We start with a nanobody modelled against an archaeal plasmid stabilization protein. Its CDR3 loop runs alongside a target strand, backbone to backbone, while CDR1 and CDR2 lean on the neighbouring helices.

Here is the target: MYKLLIRVKLSKELRKLNKKNHVLFEAIFKKADEICINPQHYKNLNYPLNKYKRVHIDSNFVLCFSVDEKAQTVTLVKLAHHKDAY

And here is the starting design: QLQLVESGGGLVQPGGSLRLSCEASGFDFSFFKMGWYRQAPGKQRELVAFITVGGSTNYADSVKGRFTISRDNAKNTVYLQMNSLRPEDTAIYYCATGGGVVEDGGVAADYWGKGTPVTVSS

Modelled complex:
């Protein structure tokens, strides 16, 4: 199981989200657990974002992350509304 | 940039109970899985239990049915309720996070407490 890392900017956003929408906060971390079990299940994005993967959270949000196979880590990078993703 | 402080350890008779606490300071630990580990003298540190952000739990086979992990995110605290204690549960118990917050390109630090000793002896 991969170790979960969170970029500092995203962690600040998630702290605010936990106060405003705890259900979405919990859904993000449920998905993060699934990602850490098998991160290679998820397809990389196209160039120039090909270092990143993405997954939908509910119908409205996209979670971007990266995988470091050598360190066995998953890093959560960005959360966006699907209208604003990219 | 979290500290973890364990408490609640001590001396207890076989069959007794203890409740360990681990309080985080520095920032909200609600982003991370939390775990209890233990190390008996001369043995390797082993996972006892973990609890996910969403509250799902997992236990080592040796403690299933006797130990319960829980968390209170409002208090930045994780607990280990230890019932039906046995002499083989004697160890130093450590609280740890399952992840970290990083700058872009940074290296995560593991956050471990200093440990709280538990001795089960008549």
């Amino acid at each position: 199981m991969y170790k979960l890392l969170i970029r500092v900017k995203l962690s600040k956003e998630l702290r605010k989200l936990n106060k405003k929408n705890h259900v979405l906060f919990e859904a993000i971390f449920k998905k993060a657990d699934e990602i850490c079990i098998n991160p290679q299940h998820y397809k990389n994005l196209n160039y120039p974002l090909n270092k990143y993967k993405r997954v939908h959270i509910d119908s409205n949000f996209v979670l971007c992350f990266s995988v470091d196979e050598k360190a066995q880590t998953v890093t959560l990078v960005k959360l966006a509304h699907h209208k604003d993703a990219y | 940039q979290l500290q973890l402080v364990e408490s609640g350890g001590g001396l207890v008779q076989p069959g007794g109970s203890l409740r360990l606490s681990c309080e985080a300071s520095g920032f909200d630990f609600s982003f991370f899985k939390m775990g209890w580990y233990r190390q008996a003298p001369g043995k390797q540190r082993e996972l006892v239990a973990f609890i996910t952000v969403g509250g799902s739990t997992n236990y080592a086979d040796s403690v299933k049915g006797r130990f319960t992990i829980s968390r209170d995110n409002a208090k930045n605290t994780v607990y280990l309720q230890m019932n039906s204690l046995r002499p083989e549960d004697t160890a130093i118990y450590y609280c740890a996070t399952g992840g970290g917050v990083v700058e872009d390109g940074g290296v995560a630090a593991d956050y471990w407490g200093k440990g709280t000793p538990v001795t089960v002896s008549s």

Numbering is sequential along each chain and follows no antibody scheme. However plausible they look, the structures and binding effects are all computed, not measured.

Round one is Phe32→Tyr in the binder's CDR1, where the phenylalanine rests against the target's Ile6. With this mutation, the complex is predicted to form far more readily. The tyrosine has no lasting contact itself, but binder Thr52 and Ser56 now hydrogen-bond to target Asp33, and Thr52 meets target Met1. The benefit may therefore be indirect, through how the loops settle. This becomes our working design.

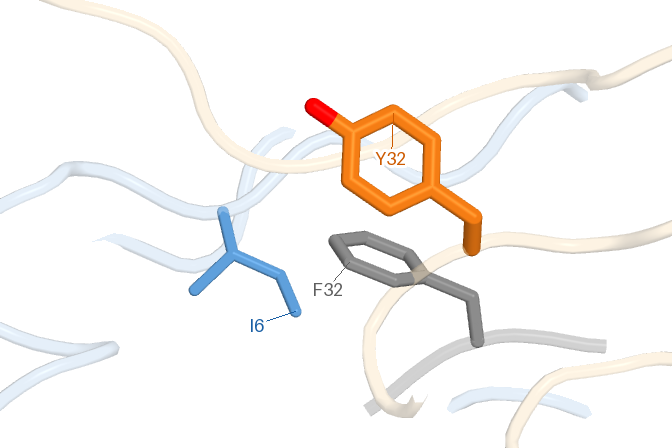
Phe32→Tyr beside target Ile6, with the old side chain in gray, the new one in orange and the target's residues in blue. These views use one predicted model apiece and draw its polar contacts as dashes; a bond that most other predictions lack is treated as absent in the text.

Round two takes Gly100, whose backbone hydrogen-bonds to that of target Leu4 and Ile6. The CDR3 mutation Gly100→Ser weakens predicted binding. The pose shifts, the serine holds no steady contact, and binder Val101 leaves target Val8 and Ser11 for Leu4. Strand pairing here may need glycine's small size or backbone freedom.

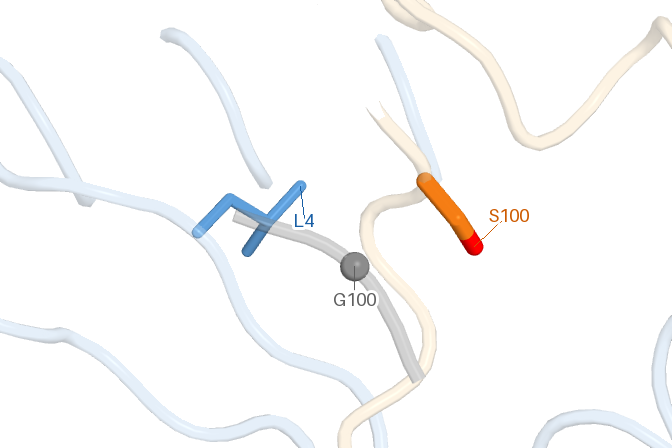
Gly100→Ser, with target Leu4.

Next door, Val101→Ala trims a side chain that sits against target Val8 and Ser11. For this variant, the expected strength of binding shrinks sharply. No reliable pose emerges, but alanine is plausibly too small to cover that patch of helix.

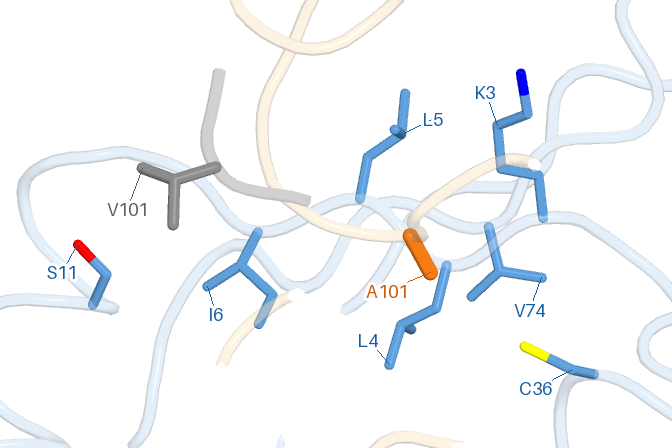
Val101→Ala, overlaid on the earlier pose, with target residues including Leu4, Ile6 and Ser11.

Round four is Gly100→Leu, again at the glycine paired with target Leu4 and Ile6. If the binder takes this mutation, the modelled complex forms far less readily. The binder cannot be placed with confidence, and a bulky side chain probably keeps the backbones apart.

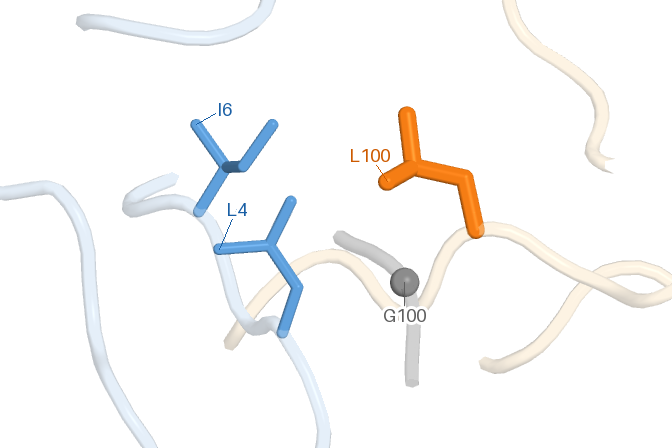
Gly100→Leu, with target Leu4 and Ile6.

In round five, Phe31→Asp replaces a ring nestled among target Ile6, Ser11, Leu14, Arg15, Phe25 and Phe29. This CDR1 mutation is predicted to weaken binding greatly. There is no trustworthy pose to inspect, but the pocket is largely hydrophobic, and a short, charged side chain would likely underfill it and be costly to bury.

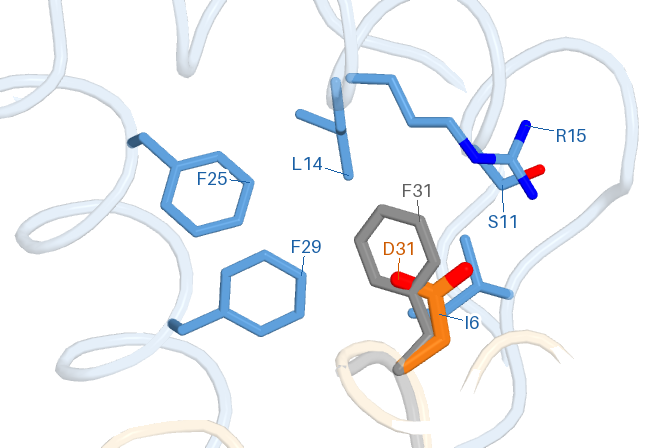
Phe31→Asp, overlaid on the earlier pose, amid target Ile6, Ser11, Leu14, Arg15, Phe25 and Phe29.

Round six combines Thr52→Leu and Gly55→Ser in CDR2. The threonine touches target Met1 and hydrogen-bonds to Asp33, which the glycine only grazes. For this variant, computed binding strength falls. Leucine touches both target residues but loses the hydrogen bond, while the new serine bonds to Asp33 through its backbone. The pose also shifts, and binder Gly100 loses its strand pairing. Either loss could matter, and we cannot separate the mutations.

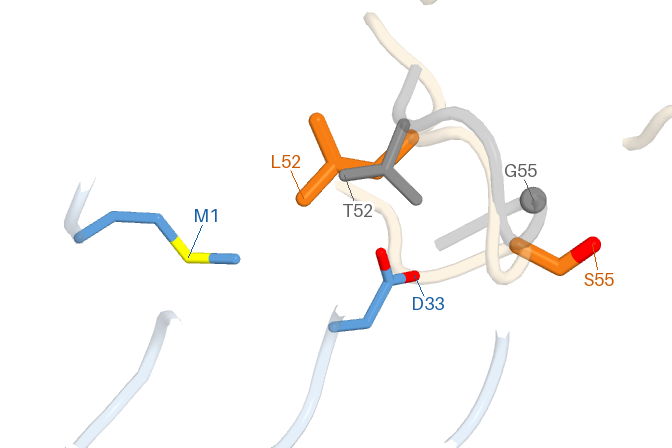
Thr52→Leu and Gly55→Ser, with target Met1 and Asp33.

Round seven, Gly98→Thr, changes a CDR3 residue with no regular partner on the target. With it, the complex is expected to form about as readily as before. The threonine finds no partner either, which may explain the tolerance, although binder Glu103 picks up target Val8. The working design keeps its glycine.

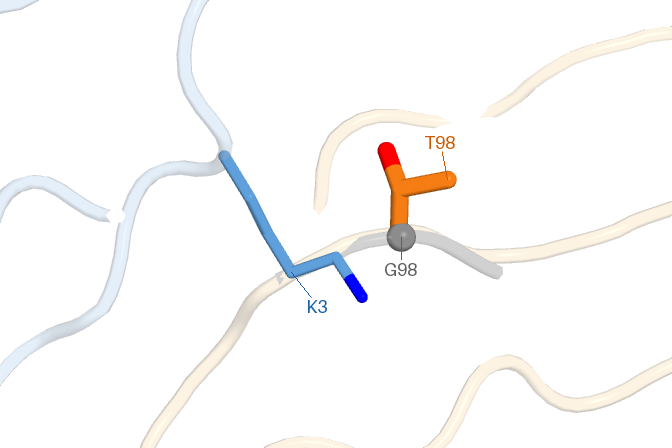
Gly98→Thr, with target Lys3.

Round eight, Ser30→Ile, also starts from a residue without a steady contact. This CDR1 mutation strengthens predicted binding. The isoleucine lies against target Arg15, and binder Glu103 meets target Val8, while binder Thr52 lets go of target Met1. Extra nonpolar surface beside the binder's Phe31 probably helps, and Ile30 joins Tyr32 in the working design.

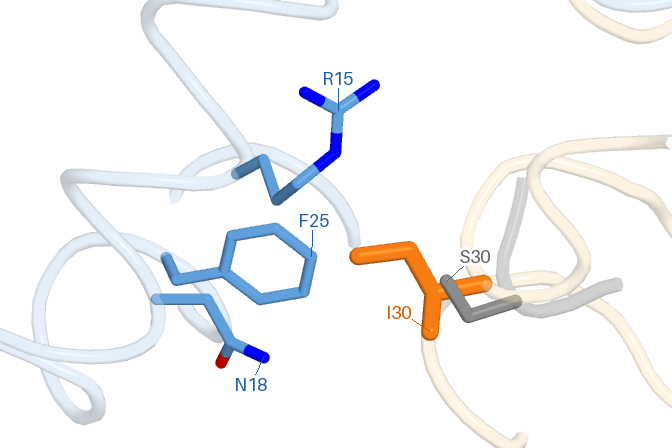
Ser30→Ile, with target Arg15, Asn18 and Phe25.

Round nine is Thr52→Tyr, at the threonine that touches and hydrogen-bonds to target Asp33. For this variant, modelled binding strength shrinks. The tyrosine reaches target Asp33, Cys36 and Ile37 and bonds to the backbone of Tyr2, and its CDR2 neighbours gain contacts too. But this position's hydrogen bond to Asp33 is gone, and binder Ile30 comes off target Arg15. A small, well-placed hydroxyl seems worth more here than a wider footprint.

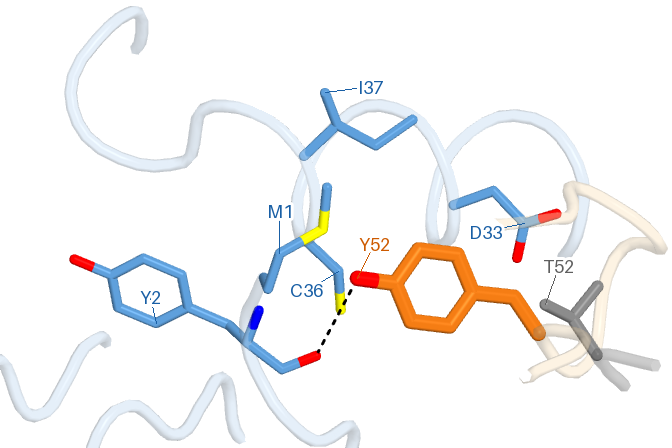
Thr52→Tyr, with target Met1, Tyr2, Asp33, Cys36 and Ile37.

Round ten, Gly100→Asp, returns to the backbone pairing with target Leu4 and Ile6. If the binder undergoes this mutation, the complex is predicted to form far less readily. No dependable pose results. Aspartate would presumably add a charge to an already tight spot.

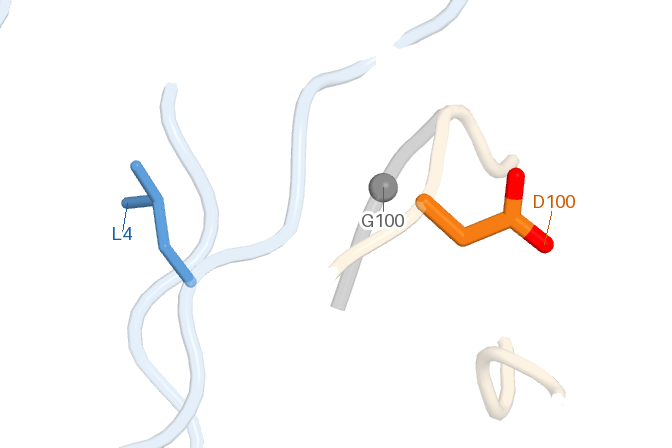
Gly100→Asp, with target Leu4.

Round eleven puts the neutral counterpart at the same strand-pairing position. Gly100→Asn in the binder greatly weakens computed binding. The asparagine makes no lasting contact, and binder Ile30 loses target Arg15. So charge alone is an unlikely explanation: every replacement tried fares worse than glycine, with serine, the smallest, costing least.

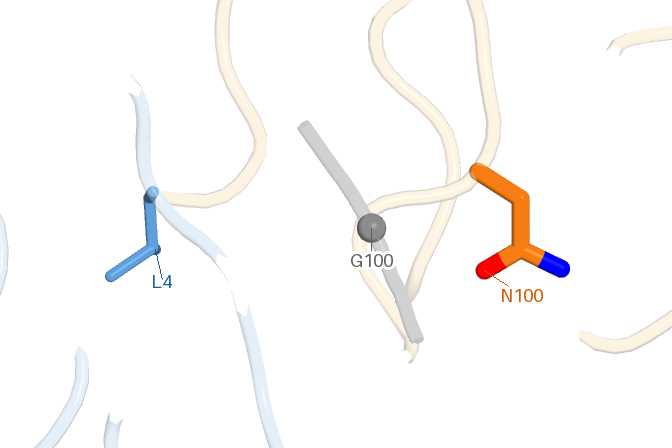
Gly100→Asn, with target Leu4.

Round twelve is Val102→Leu. The valine leans on target Leu5 while its backbone pairs with Ile6 and Val8. For this variant, predicted binding strength drops steeply, and the binder's placement becomes uncertain. Both residues are hydrophobic, so shape is the likely issue: valine branches close to the backbone, which suits an extended strand.

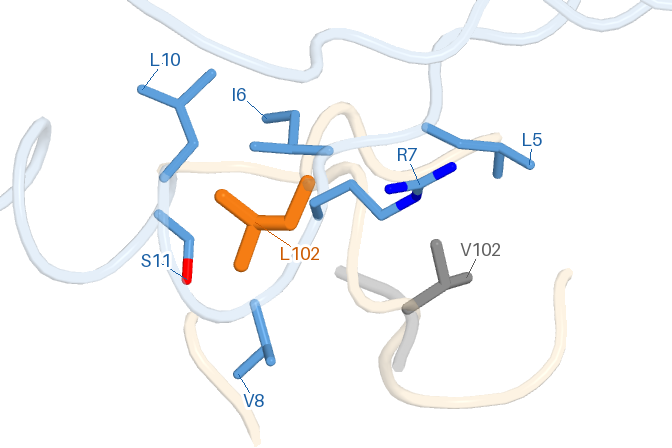
Val102→Leu, overlaid on the earlier pose, with target residues including Leu5, Ile6, Arg7 and Val8.

Round thirteen pairs Asp28→Ile with Thr52→Ile. In the working design, the aspartate forms a salt bridge with target Arg15, and the threonine bonds to target Asp33. With both mutations, the complex is expected to form far less readily. We get no convincing pose. An isoleucine side chain can make neither polar interaction, a plausible cause, though each mutation's share is unknown.

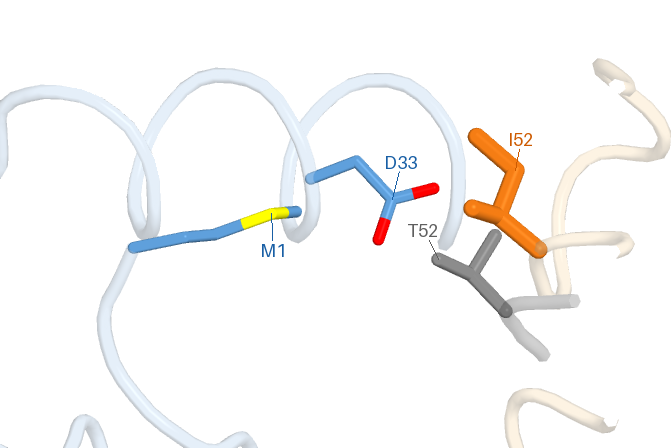
Thr52→Ile, with target Met1 and Asp33.

Round fourteen brings Glu103→Leu and Asp104→Trp, where the glutamate touches target Val8 and the aspartate forms a salt bridge with target Arg7. Together, these CDR3 mutations severely weaken predicted binding, leaving the pose unresolved. Removing negative charge near the arginine may be responsible, as may the added bulk, and neither mutation is tested alone.

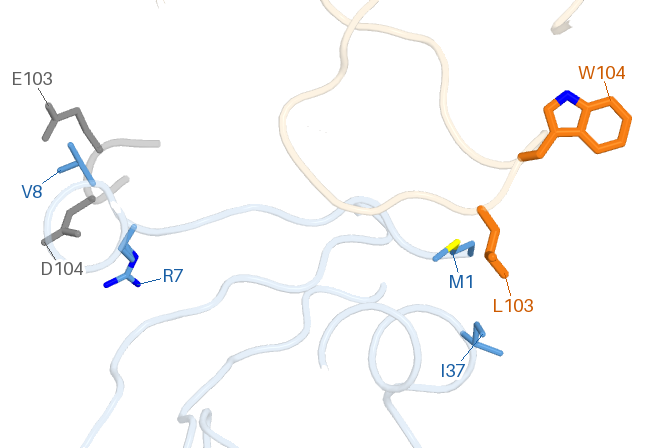
Glu103→Leu and Asp104→Trp, overlaid on the earlier pose, with target residues including Arg7 and Val8.

Round fifteen combines Lys33→Trp in CDR1 with Ala109→Glu in CDR3. The lysine began against target Met1 and Asp33, but in the working design neither binder residue has a steady contact. For this variant, the computed strength of binding grows. The tryptophan settles against target Met1, Lys3, Leu4 and Cys36, the glutamate finds no partner, and the backbone of binder Gly54 bonds to target Lys30. The broad ring is an appealing explanation, but the result belongs to the pair, and both are carried forward.

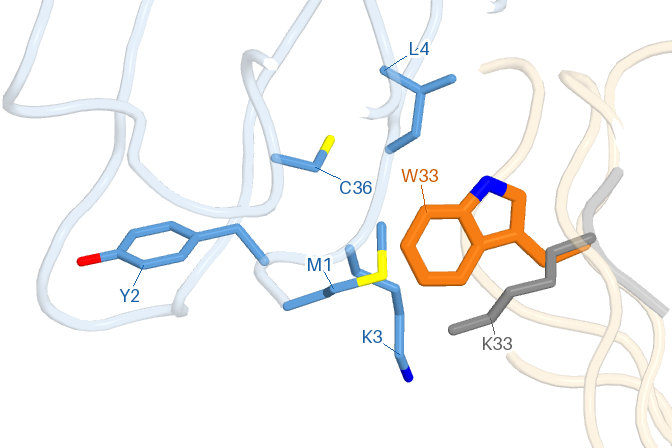
Lys33→Trp, with target Met1, Tyr2, Lys3, Leu4 and Cys36.

Round sixteen is Gly54→Thr with Gly99→Ile. The first glycine makes that backbone bond to target Lys30, and the second just brushes target Lys3, Leu4 and Leu5. If the binder takes both mutations, the modelled complex forms far less readily. No pose is reliable. Branched side chains may crowd the interface or restrict the loops, at either position or both.

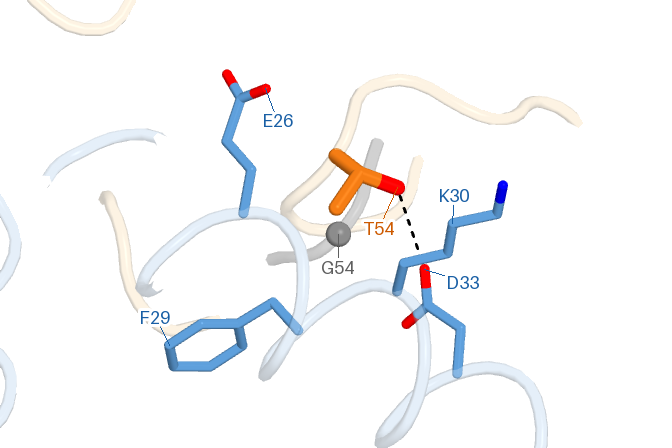
Gly54→Thr, with target Glu26, Phe29, Lys30 and Asp33.

The best design overall thus carries Ser30→Ile, Phe32→Tyr, Lys33→Trp and Ala109→Glu. It is predicted to bind far better than the start, with a confidently modelled interface.

Here is its sequence: QLQLVESGGGLVQPGGSLRLSCEASGFDFIFYWMGWYRQAPGKQRELVAFITVGGSTNYADSVKGRFTISRDNAKNTVYLQMNSLRPEDTAIYYCATGGGVVEDGGVAEDYWGKGTPVTVSS

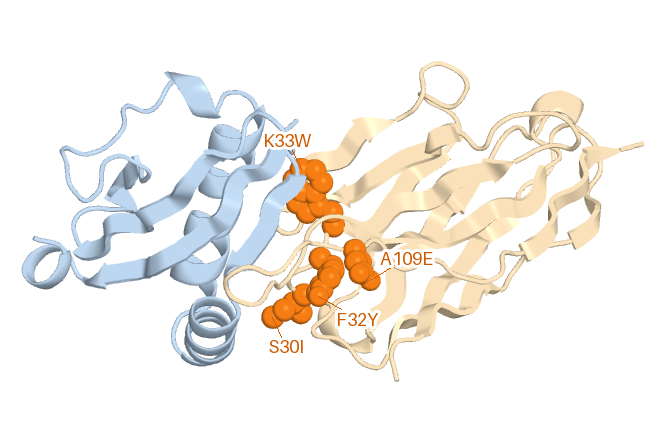
The whole final complex, with the target in pale blue, the binder in pale orange and the side chains that differ from the start as orange spheres.

So what does this target want? The predictions favor a CDR3 that pairs with its strand, with glycine at binder position 100 and valines at 101 and 102. They favor a ring at binder position 31 for the hydrophobic pocket, with a nonpolar neighbour, Ile30, which ends up against target Phe25. Binder Tyr32 is preferred without a direct contact, and Trp33, tested only alongside Glu109, covers the start of the target chain.

Around that core, the favored design keeps a small hydroxyl at binder position 52 for target Asp33, and its Asp28, Asp104 and Asp110 face target Arg15, Arg7 and Lys3, respectively. In the binder, the predictions argue against adding a side chain at 100, resizing the valines, putting a charge at 31 or enlarging 52. On the weaker evidence of paired mutations, they also discourage swapping the acids at 28, 103 and 104 for hydrophobic residues, or filling in the glycines at 54 and 99.